The target is the large ribosomal subunit protein uL13 from the Parcubacteria group.

Target sequence: MNSSTKQKQSIKETSNTITLEATGYSLGRLAALVAYYLQDKHKPSYAPNKAGETIVKVTNIGGINFKANKLKTKTYYWHTGYIGHLKEATLEELWRKNPEKVFRMAVRGMLPKNKLRDRRLLRLKIS

Starting nanobody, numbered sequentially along the chain: EVQLVESGGGLVQPGGSLRLSCTASGMSSIPLRMGWYRQAPGNQRELAATIDVIGFTDYADSVKGRFTISRDKNTVYLQMNSLKPEDTAVYYCHLEVIGDSGPTTPYWGQGTQVTVSS

Folding the sequences together gives this model.
């Protein structure tokens, strides 16, 4: 019994998930690859004013390679919510506490600085 | 359905140059990584050079400074300068292709002979 000739969008579904295994990558190289895919630059439908639809899964971020001296020498600075209070931490300290957050910050830094950036970042899944 | 068309090999004197090319077709997306591995007689296949979609390159130590890899979408080029007899090998084009929802899939070319002999 064919009651409907034209169906809803549910029949045409695009699976847009890219999985990247982090082992052996440097932080910056992998973050740049993730940003590339989050923007849909691998697709003909890419446009700079489109947020994109690709979901990027990154597995095993603990396997990211850091040069030993970079962990201890690279320093991050930020201001707290309290006026005039500058904080600092090494990459090693931040990575030890929350590697997922460090990785998300790295990817965010690789994305174009526009209103789409945080929407694109939502499609990054870390496991 | 992925197809690789390789060209550019041959016989050259030490100190000479060759340029390899490899064009890939039949993929649904731009290959994540493209490049060459090489295999000399009696040896295992080893990396020579690769380049990814964002331009990062990897070279074997033995070819750094002499080989330059570049790509234009689905075509990859290897400029080989200052060739040495040790570079004599079959050079295999290699790609890694990401699918929409799966892991990467490797593809290999038929191989191109490069011979460096006086």
């Amino acid at each position: 019994m064919n009651s409907s000739t034209k169906q809803k969008q549910s029949i045409k579904e695009t699976s847009n998930t890219i999985t990247l295994e982090a082992t052996g990558y440097s932080l910056g190289r992998l973050a740049a690859l993730v940003a590339y895919y989050l923007q849909d630059k691998h697709k003909p439908s890419y446009a700079p004013n489109k947020a994109g639809e690709t979901i990027v899964k990154v597995t095993n971020i603990g396997g990211i390679n850091f040069k030993a001296n970079k962990l201890k020498t690279k320093t991050y600075y930020w201001h707290t919510g309290y006026i005039g209070h500058l904080k600092e931490a090494t990459l090693e300290e931040l990575w030890r506490k929350n590697p997922e957050k460090v990785f998300r910050m790295a990817v965010r830094g690789m994305l174009p600085k526009n209103k789409l950036r945080d929407r694109r970042l939502l499609r990054l899944k870390i496991s | 359905e992925v197809q690789l068309v390789e060209s550019g090999g041959g016989l050259v004197q030490p100190g000479g140059s060759l340029r390899l090319s490899c064009t890939a077709s039949g993929m649904s997306s731009i290959p994540l990584r493209m490049g060459w591995y090489r295999q000399a007689p009696g040896n295992q296949r080893e990396l020579a050079a690769t380049i990814d979609v964002i331009g990062f390159t990897d070279y074997a130590d033995s070819v750094k400074g002499r080989f330059t890899i570049s790509r234009d979408k689905n075509t990859v080029y290897l400029q080989m300068n200052s060739l040495k007899p040790e570079d004599t090998a079959v050079y295999y084009c290699h790609l890694e292709v990401i699918g929409d929802s799966g892991p990467t899939t490797p593809y290999w070319g038929q191989g191109t002979q490069v011979t460096v002999s006086s």

Nothing here has been tested in the laboratory: all structures and all changes in binding come from computation.

## Design 1

Problem: If you try Ser101 to Asp in the binder's CDR3, what outcome for binding would you anticipate?

Solution: A predicted decline. Neither Ser nor Asp holds a steady contact with the target, so the new negative charge finds no partner. The binder shifts its pose, but the contacts do not explain the loss. The starting design remains the current lead.

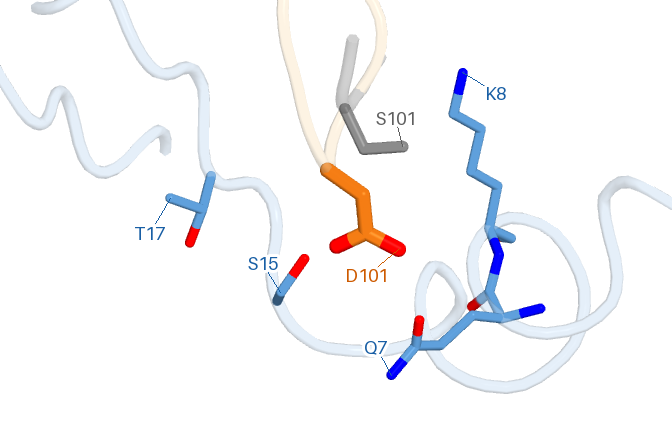
Ser101 to Asp near target Gln7, Lys8, Ser15 and Thr17, with the old side chain gray, the new one orange and target residues blue. Here and below, any dashes link polar atoms that lie close in one sampled model; the text counts only contacts that most of the models share.

## Design 2

Problem: Is predicted binding weaker or stronger with Ile54 to Val in CDR2?

Solution: Stronger, and this design becomes the current lead. Val, one carbon smaller, rests against the same helical target residues as Ile: Ala32, Leu33 and Tyr36. The pose shifts, giving binder Thr57 a backbone hydrogen bond to target Arg29 and bringing binder Ile98 against target Leu20. Target Arg29 loses its salt bridge with binder Asp52, but also its closeness to the like-charged binder Arg33. The smaller side chain may let the binder settle more comfortably on the helix.

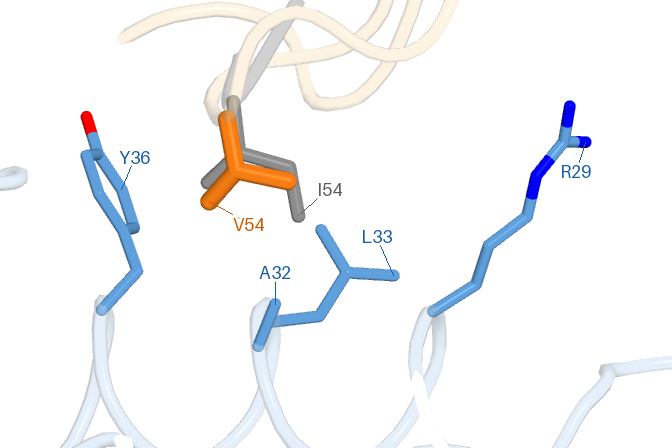
Ile54 to Val beside target Arg29, Ala32, Leu33 and Tyr36.

## Design 3

Problem: Is Ile30 to Asp in CDR1 expected to weaken the interaction between binder and target?

Solution: No, the predicted interaction is essentially unaffected. Ile only grazes target Tyr36 and His42, whereas Asp forms a hydrogen bond to Tyr36. The pose moves, and target Arg29 regains both its salt bridge with binder Asp52 and its unfavorable neighbor, binder Arg33, while losing the bond to binder Thr57. These gains and losses may cancel. The current lead keeps Ile30.

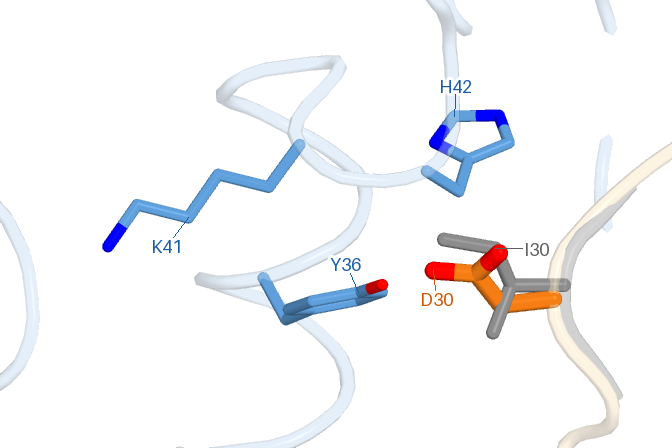
Ile30 to Asp near target Tyr36, Lys41 and His42.

## Design 4

Problem: Is Arg33 to Glu in CDR1 a good or a bad idea for binding?

Solution: A bad idea, as predicted binding drops sharply. Binder Arg33 makes a hydrogen bond to target Tyr25, and with Glu no reliable bound arrangement emerges. A negative charge might seem attractive near target Arg29, but Glu is shorter than Arg and cannot donate hydrogen bonds as Arg does, which may matter more. Arg33 stays.

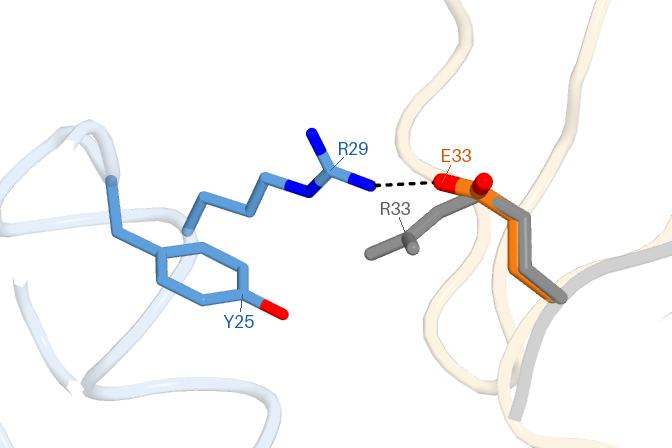
Arg33 to Glu beside target Tyr25 and Arg29.

## Design 5

Problem: In which direction does Val53 to Asn in CDR2 push predicted binding?

Solution: Steeply downward. Binder Val53 lies against the ring of target Tyr36, while the Asn variant cannot be placed on the target with confidence. Burying a polar amide costs it its hydrogen bonds to water, so Asn probably suits this nonpolar contact poorly. The edit is dropped.

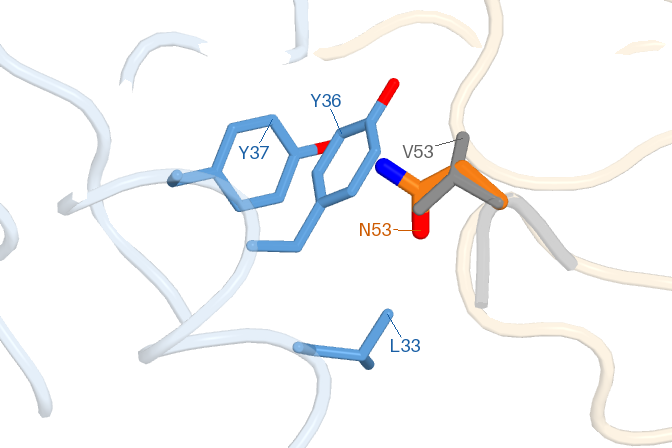
Val53 to Asn, laid onto the earlier design's pose, near target Leu33, Tyr36 and Tyr37.

## Design 6

Problem: What would you expect for binding after Val54 to Tyr in CDR2?

Solution: A large predicted decline. Binder Val54 nestles against target Ala32, Leu33 and Tyr36, and with Tyr the binding pose becomes uncertain. Since even Ile fares less well than Val here, there is probably too little room for an aromatic ring. The current lead is unchanged.

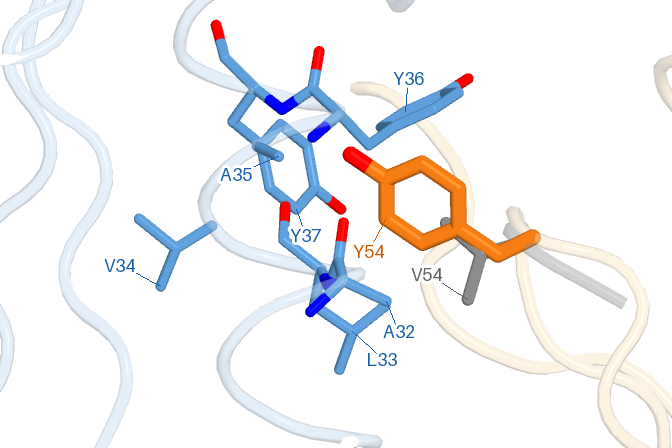
Val54 to Tyr, laid onto the earlier design's pose, beside target Ala32, Leu33, Tyr36 and their neighbors.

## Design 7

Problem: Weaker or stronger: what is the prediction for the binder with Gly99 to Arg in CDR3?

Solution: Stronger. Gly has no lasting contact with the target, and Arg only brushes target Thr17, while binder Ile98 loses its packing against target Leu20. These contacts do not account for the gain. Replacing a flexible Gly may restrain the loop, though that is conjecture. This design, with Val54 and Arg99, becomes the current lead.

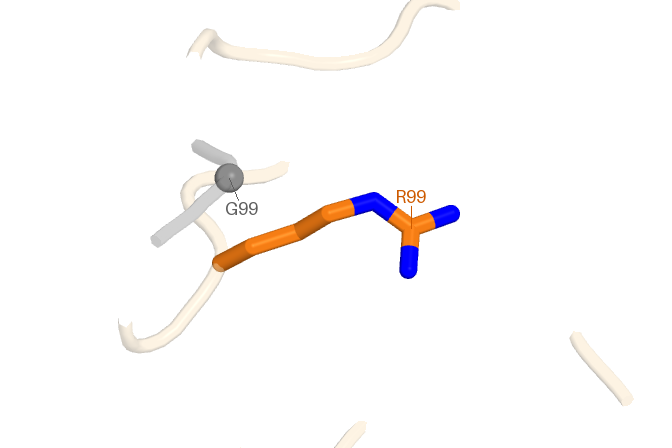
Gly99 to Arg, with no target residue close enough to be drawn.

## Design 8

Problem: Does Leu32 to Tyr in CDR1 weaken the modelled interaction?

Solution: Yes, it is predicted to weaken it. Binder Leu32 packs against target Leu33 and Tyr37. Tyr keeps the first contact, loses the second and hydrogen-bonds to target Tyr25, while binder Arg33 loses its own bond to that residue. Binder Ile30 gains a backbone-to-backbone hydrogen bond with target His42. The new polar contacts apparently fail to repay what is lost, and Leu32 stays.

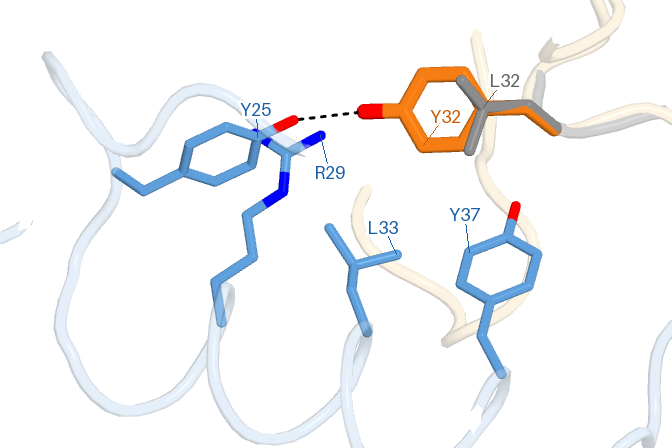
Leu32 to Tyr, with the old binder laid onto the new pose, near target Tyr25, Arg29, Leu33 and Tyr37.

## Design 9

Problem: Would Asp58 to Trp in CDR2 be a good move or a bad one for binding?

Solution: A bad one, with a large predicted drop. Binder Asp58 forms a salt bridge with target Arg29, whereas Trp makes no stable contact with the target. Losing that charge pair and gaining no packing in return is the likely cause. The current lead keeps Asp58.

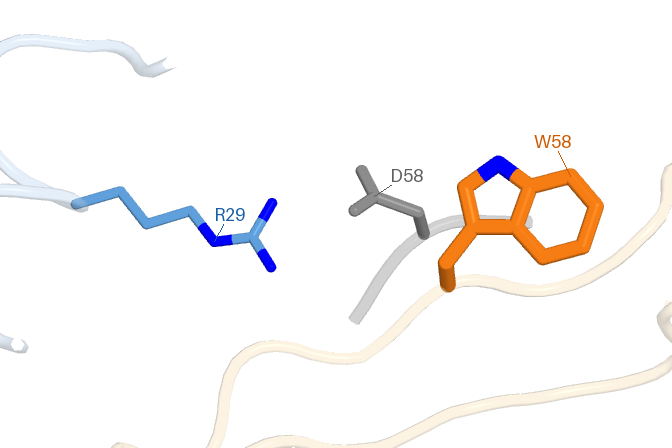
Asp58 to Trp beside target Arg29.

## Design 10

Problem: Which way does Ile30 to Tyr in CDR1 move predicted binding?

Solution: Nowhere, as it stays about level. Like Ile, Tyr makes only glancing contact with target Tyr36. The pose shifts and binder Asp100 comes to rest against target Ser15, with no evident benefit. Ile, Asp and Tyr all fare alike, which suggests that binder position 30 contributes little through its side chain. The edit is not kept.

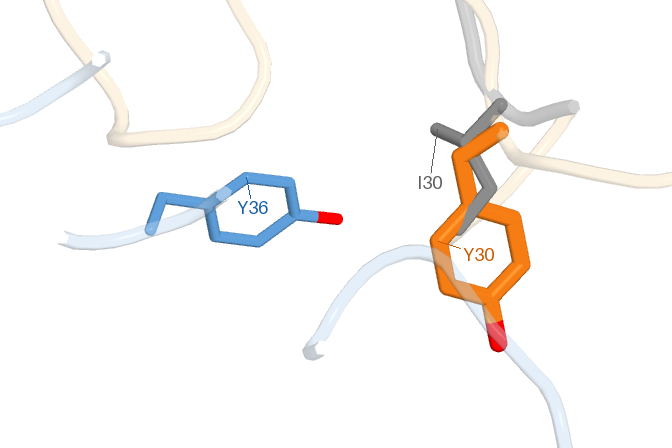
Ile30 to Tyr beside target Tyr36.

## Design 11

Problem: If you try Val54 to Tyr now that the binder carries Arg99, what outcome for binding would you anticipate?

Solution: A large predicted decline, as before. Val packs against target Ala32, Leu33 and Tyr36, and Tyr again leaves no dependable pose. The CDR3 edit does not rescue it, which fits a local shortage of space at the target helix. Val54 stays.

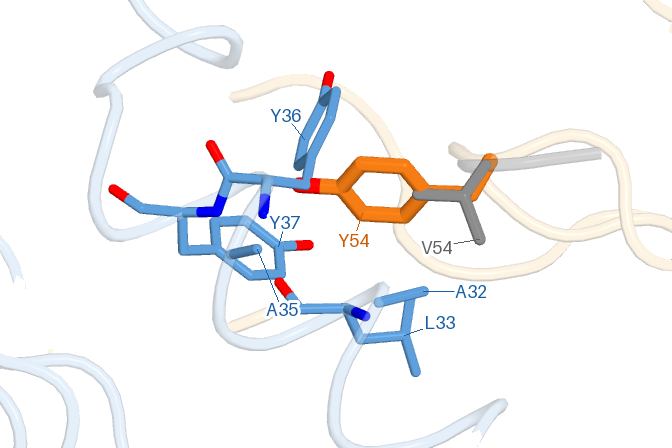
Val54 to Tyr, laid onto the earlier design's pose, beside target Ala32, Leu33, Ala35, Tyr36 and Tyr37.

## Design 12

Problem: Is the binder with Leu32 to Phe in CDR1 predicted to be weaker or stronger?

Solution: Neither. Phe preserves the packing that Leu makes with target Leu33 and Tyr37. Binder Arg33 loses its hydrogen bond to target Tyr25, while binder Ile30 gains packing and a backbone-to-backbone hydrogen bond with target His42. Tyr at position 32 costs the same Arg33 bond, so Phe may hold up better because it keeps contact with target Tyr37. With no clear gain, the current lead retains Leu32.

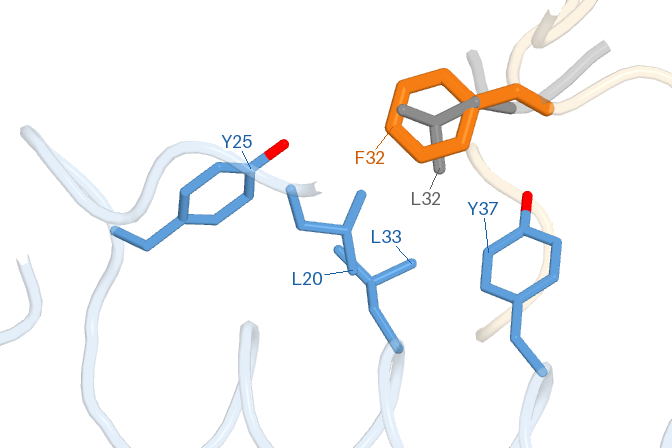
Leu32 to Phe among target Leu20, Tyr25, Leu33 and Tyr37.

## Design 13

Problem: Should Val53 to Tyr in CDR2 be expected to weaken the interaction?

Solution: Yes, the predicted interaction weakens greatly. Val sits against target Tyr36, but the Tyr variant yields no trustworthy pose. Taken with the Asn result, this suggests that binder position 53 needs a side chain that is both compact and nonpolar. The edit is discarded.

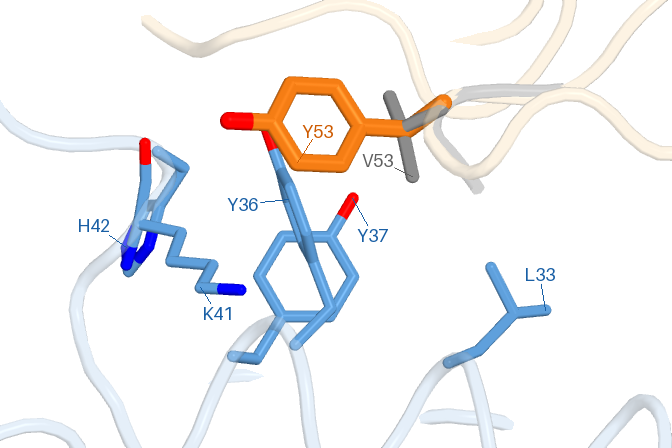
Val53 to Tyr, laid onto the earlier design's pose, near target Leu33, Tyr36, Tyr37, Lys41 and His42.

## Design 14

Problem: Good idea or bad idea for binding: Arg33 to Phe in CDR1?

Solution: Bad idea, for predicted binding falls a long way. Phe cannot make the side-chain hydrogen bond that Arg forms with target Tyr25, and no convincing complex results. Neither an acid nor an aromatic ring substitutes here. Design 12 loses that bond without an overall penalty, so the length or charge of Arg probably counts too. Arg33 remains.

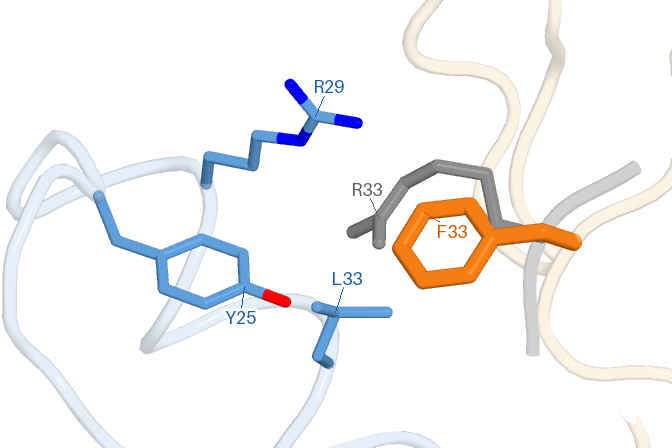
Arg33 to Phe near target Tyr25, Arg29 and Leu33.

## Design 15

Problem: In which direction does Asp52 to Asn in CDR2 send predicted binding?

Solution: Far downward. Both side chains make only light contact with target Leu33, and binder Phe56 even gains packing against target Ala32, so the contacts leave the drop unexplained. Asn is close to Asp in shape but uncharged. The charge may attract target Arg29 even without a direct salt bridge, or it may help hold the loop's shape. The current lead keeps Asp52.

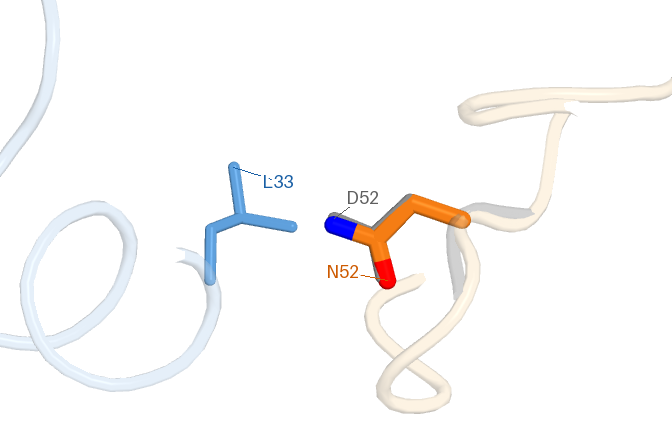
Asp52 to Asn, with the old binder laid onto the new pose, beside target Leu33.

## Design 16

Problem: What effect on binding would you anticipate from Ser101 to Thr in CDR3?

Solution: Essentially no predicted change. In the current lead, binder Ser101 just skims target Thr17, and Thr does the same. The edit keeps the hydroxyl and adds a methyl group that seems to find little to pack against. It is not carried forward.

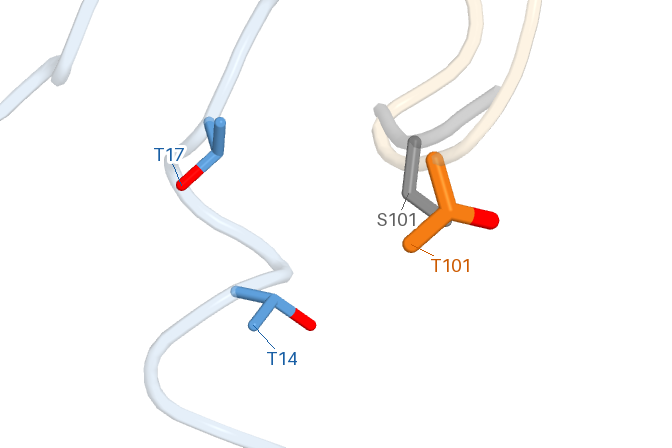
Ser101 to Thr near target Thr14 and Thr17.

## Design 17

Problem: Does Leu32 to Trp in CDR1 make predicted binding weaker or stronger?

Solution: Much weaker. Leu contacts both target Leu33 and Tyr37, whereas Trp keeps only Leu33. The pose shifts, and binder Arg33 loses its hydrogen bond to target Tyr25. The double ring is probably too bulky for this site. Across Phe, Tyr and Trp, the two edits that give up target Tyr37 are the two that fare worse. Leu32 stays.

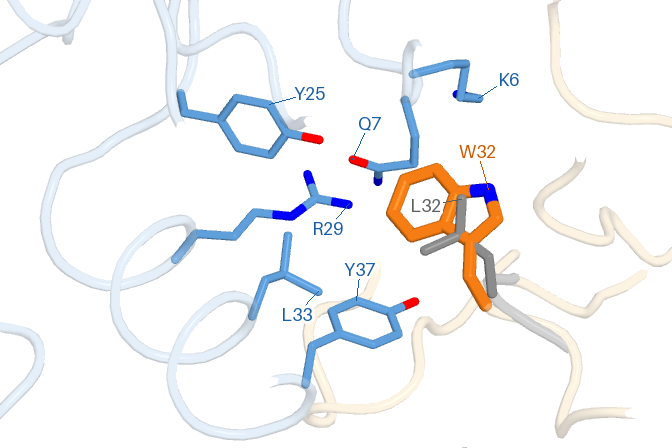
Leu32 to Trp, with the old binder laid onto the new pose, near target Tyr25, Arg29, Leu33 and Tyr37.

## Design 18

Problem: Is Ser29 to Tyr in CDR1 expected to weaken the interaction between binder and target?

Solution: No, the predicted interaction tightens. Ser touches target His42, and Tyr extends that packing to the neighboring Lys43. Binder Arg33 also gains packing against target Tyr25. This target loop appears to have room for a ring, whose flat face can cover more surface than Ser. The design becomes the current lead.

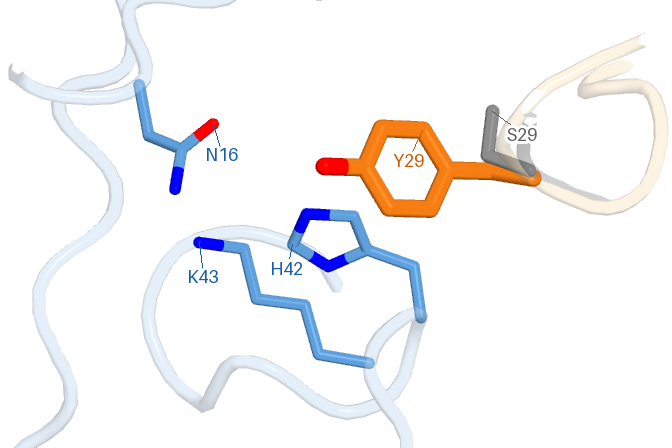
Ser29 to Tyr near target Asn16, His42 and Lys43.

## The final design

The best design overall is Design 18, which combines Ile54 to Val, Gly99 to Arg and Ser29 to Tyr. It is predicted to bind far better than the starting nanobody, and its interface is modelled with confidence.

Final sequence: EVQLVESGGGLVQPGGSLRLSCTASGMSYIPLRMGWYRQAPGNQRELAATIDVVGFTDYADSVKGRFTISRDKNTVYLQMNSLKPEDTAVYYCHLEVIRDSGPTTPYWGQGTQVTVSS

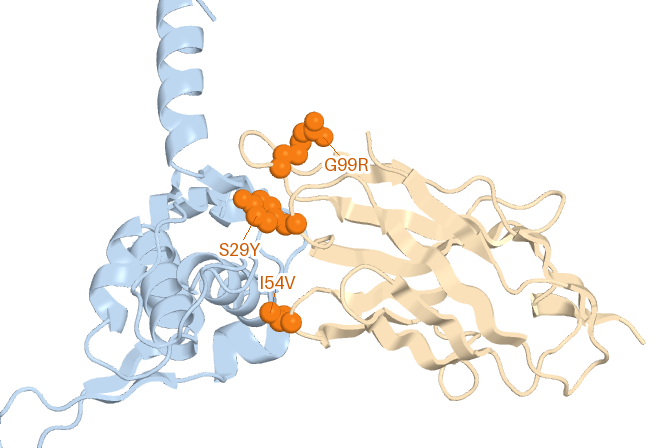
The whole final complex, with the target pale blue, the binder pale orange and the side chains that differ from the start shown as orange spheres.

## What this target wants

The predictions favor closely fitted nonpolar side chains on the target helix that carries Ala32, Leu33, Tyr36 and Tyr37. Val does best among the residues tried at binder positions 53 and 54. Leu suits binder position 32, against target Tyr37, and Phe is tolerated there. Binder Ile98 adds packing against target Ile18 and Tyr37, although no edit tests it.

Around that core, the predictions favor keeping the binder's charged residues: Arg33 against target Tyr25, Asp58 paired with target Arg29, and Asp52, whose importance is not evident from its contacts. Binder Phe56 and the backbone of Thr57 also engage target Arg29. At the edges, Tyr at binder position 29 is favored against target His42 and Lys43, and Arg is favored at position 99 for reasons that remain unclear. Binder position 30 accepts varied side chains, and position 101 takes Ser or Thr.

The edits to avoid, by these predictions, are Asn or Tyr at binder position 53, Tyr at 54, Tyr and especially Trp at 32, and Asp at 101, along with any that remove Arg33, Asp52 or Asp58. Added bulk appears to pay at the target's His42 loop, while the helix favors a compact fit.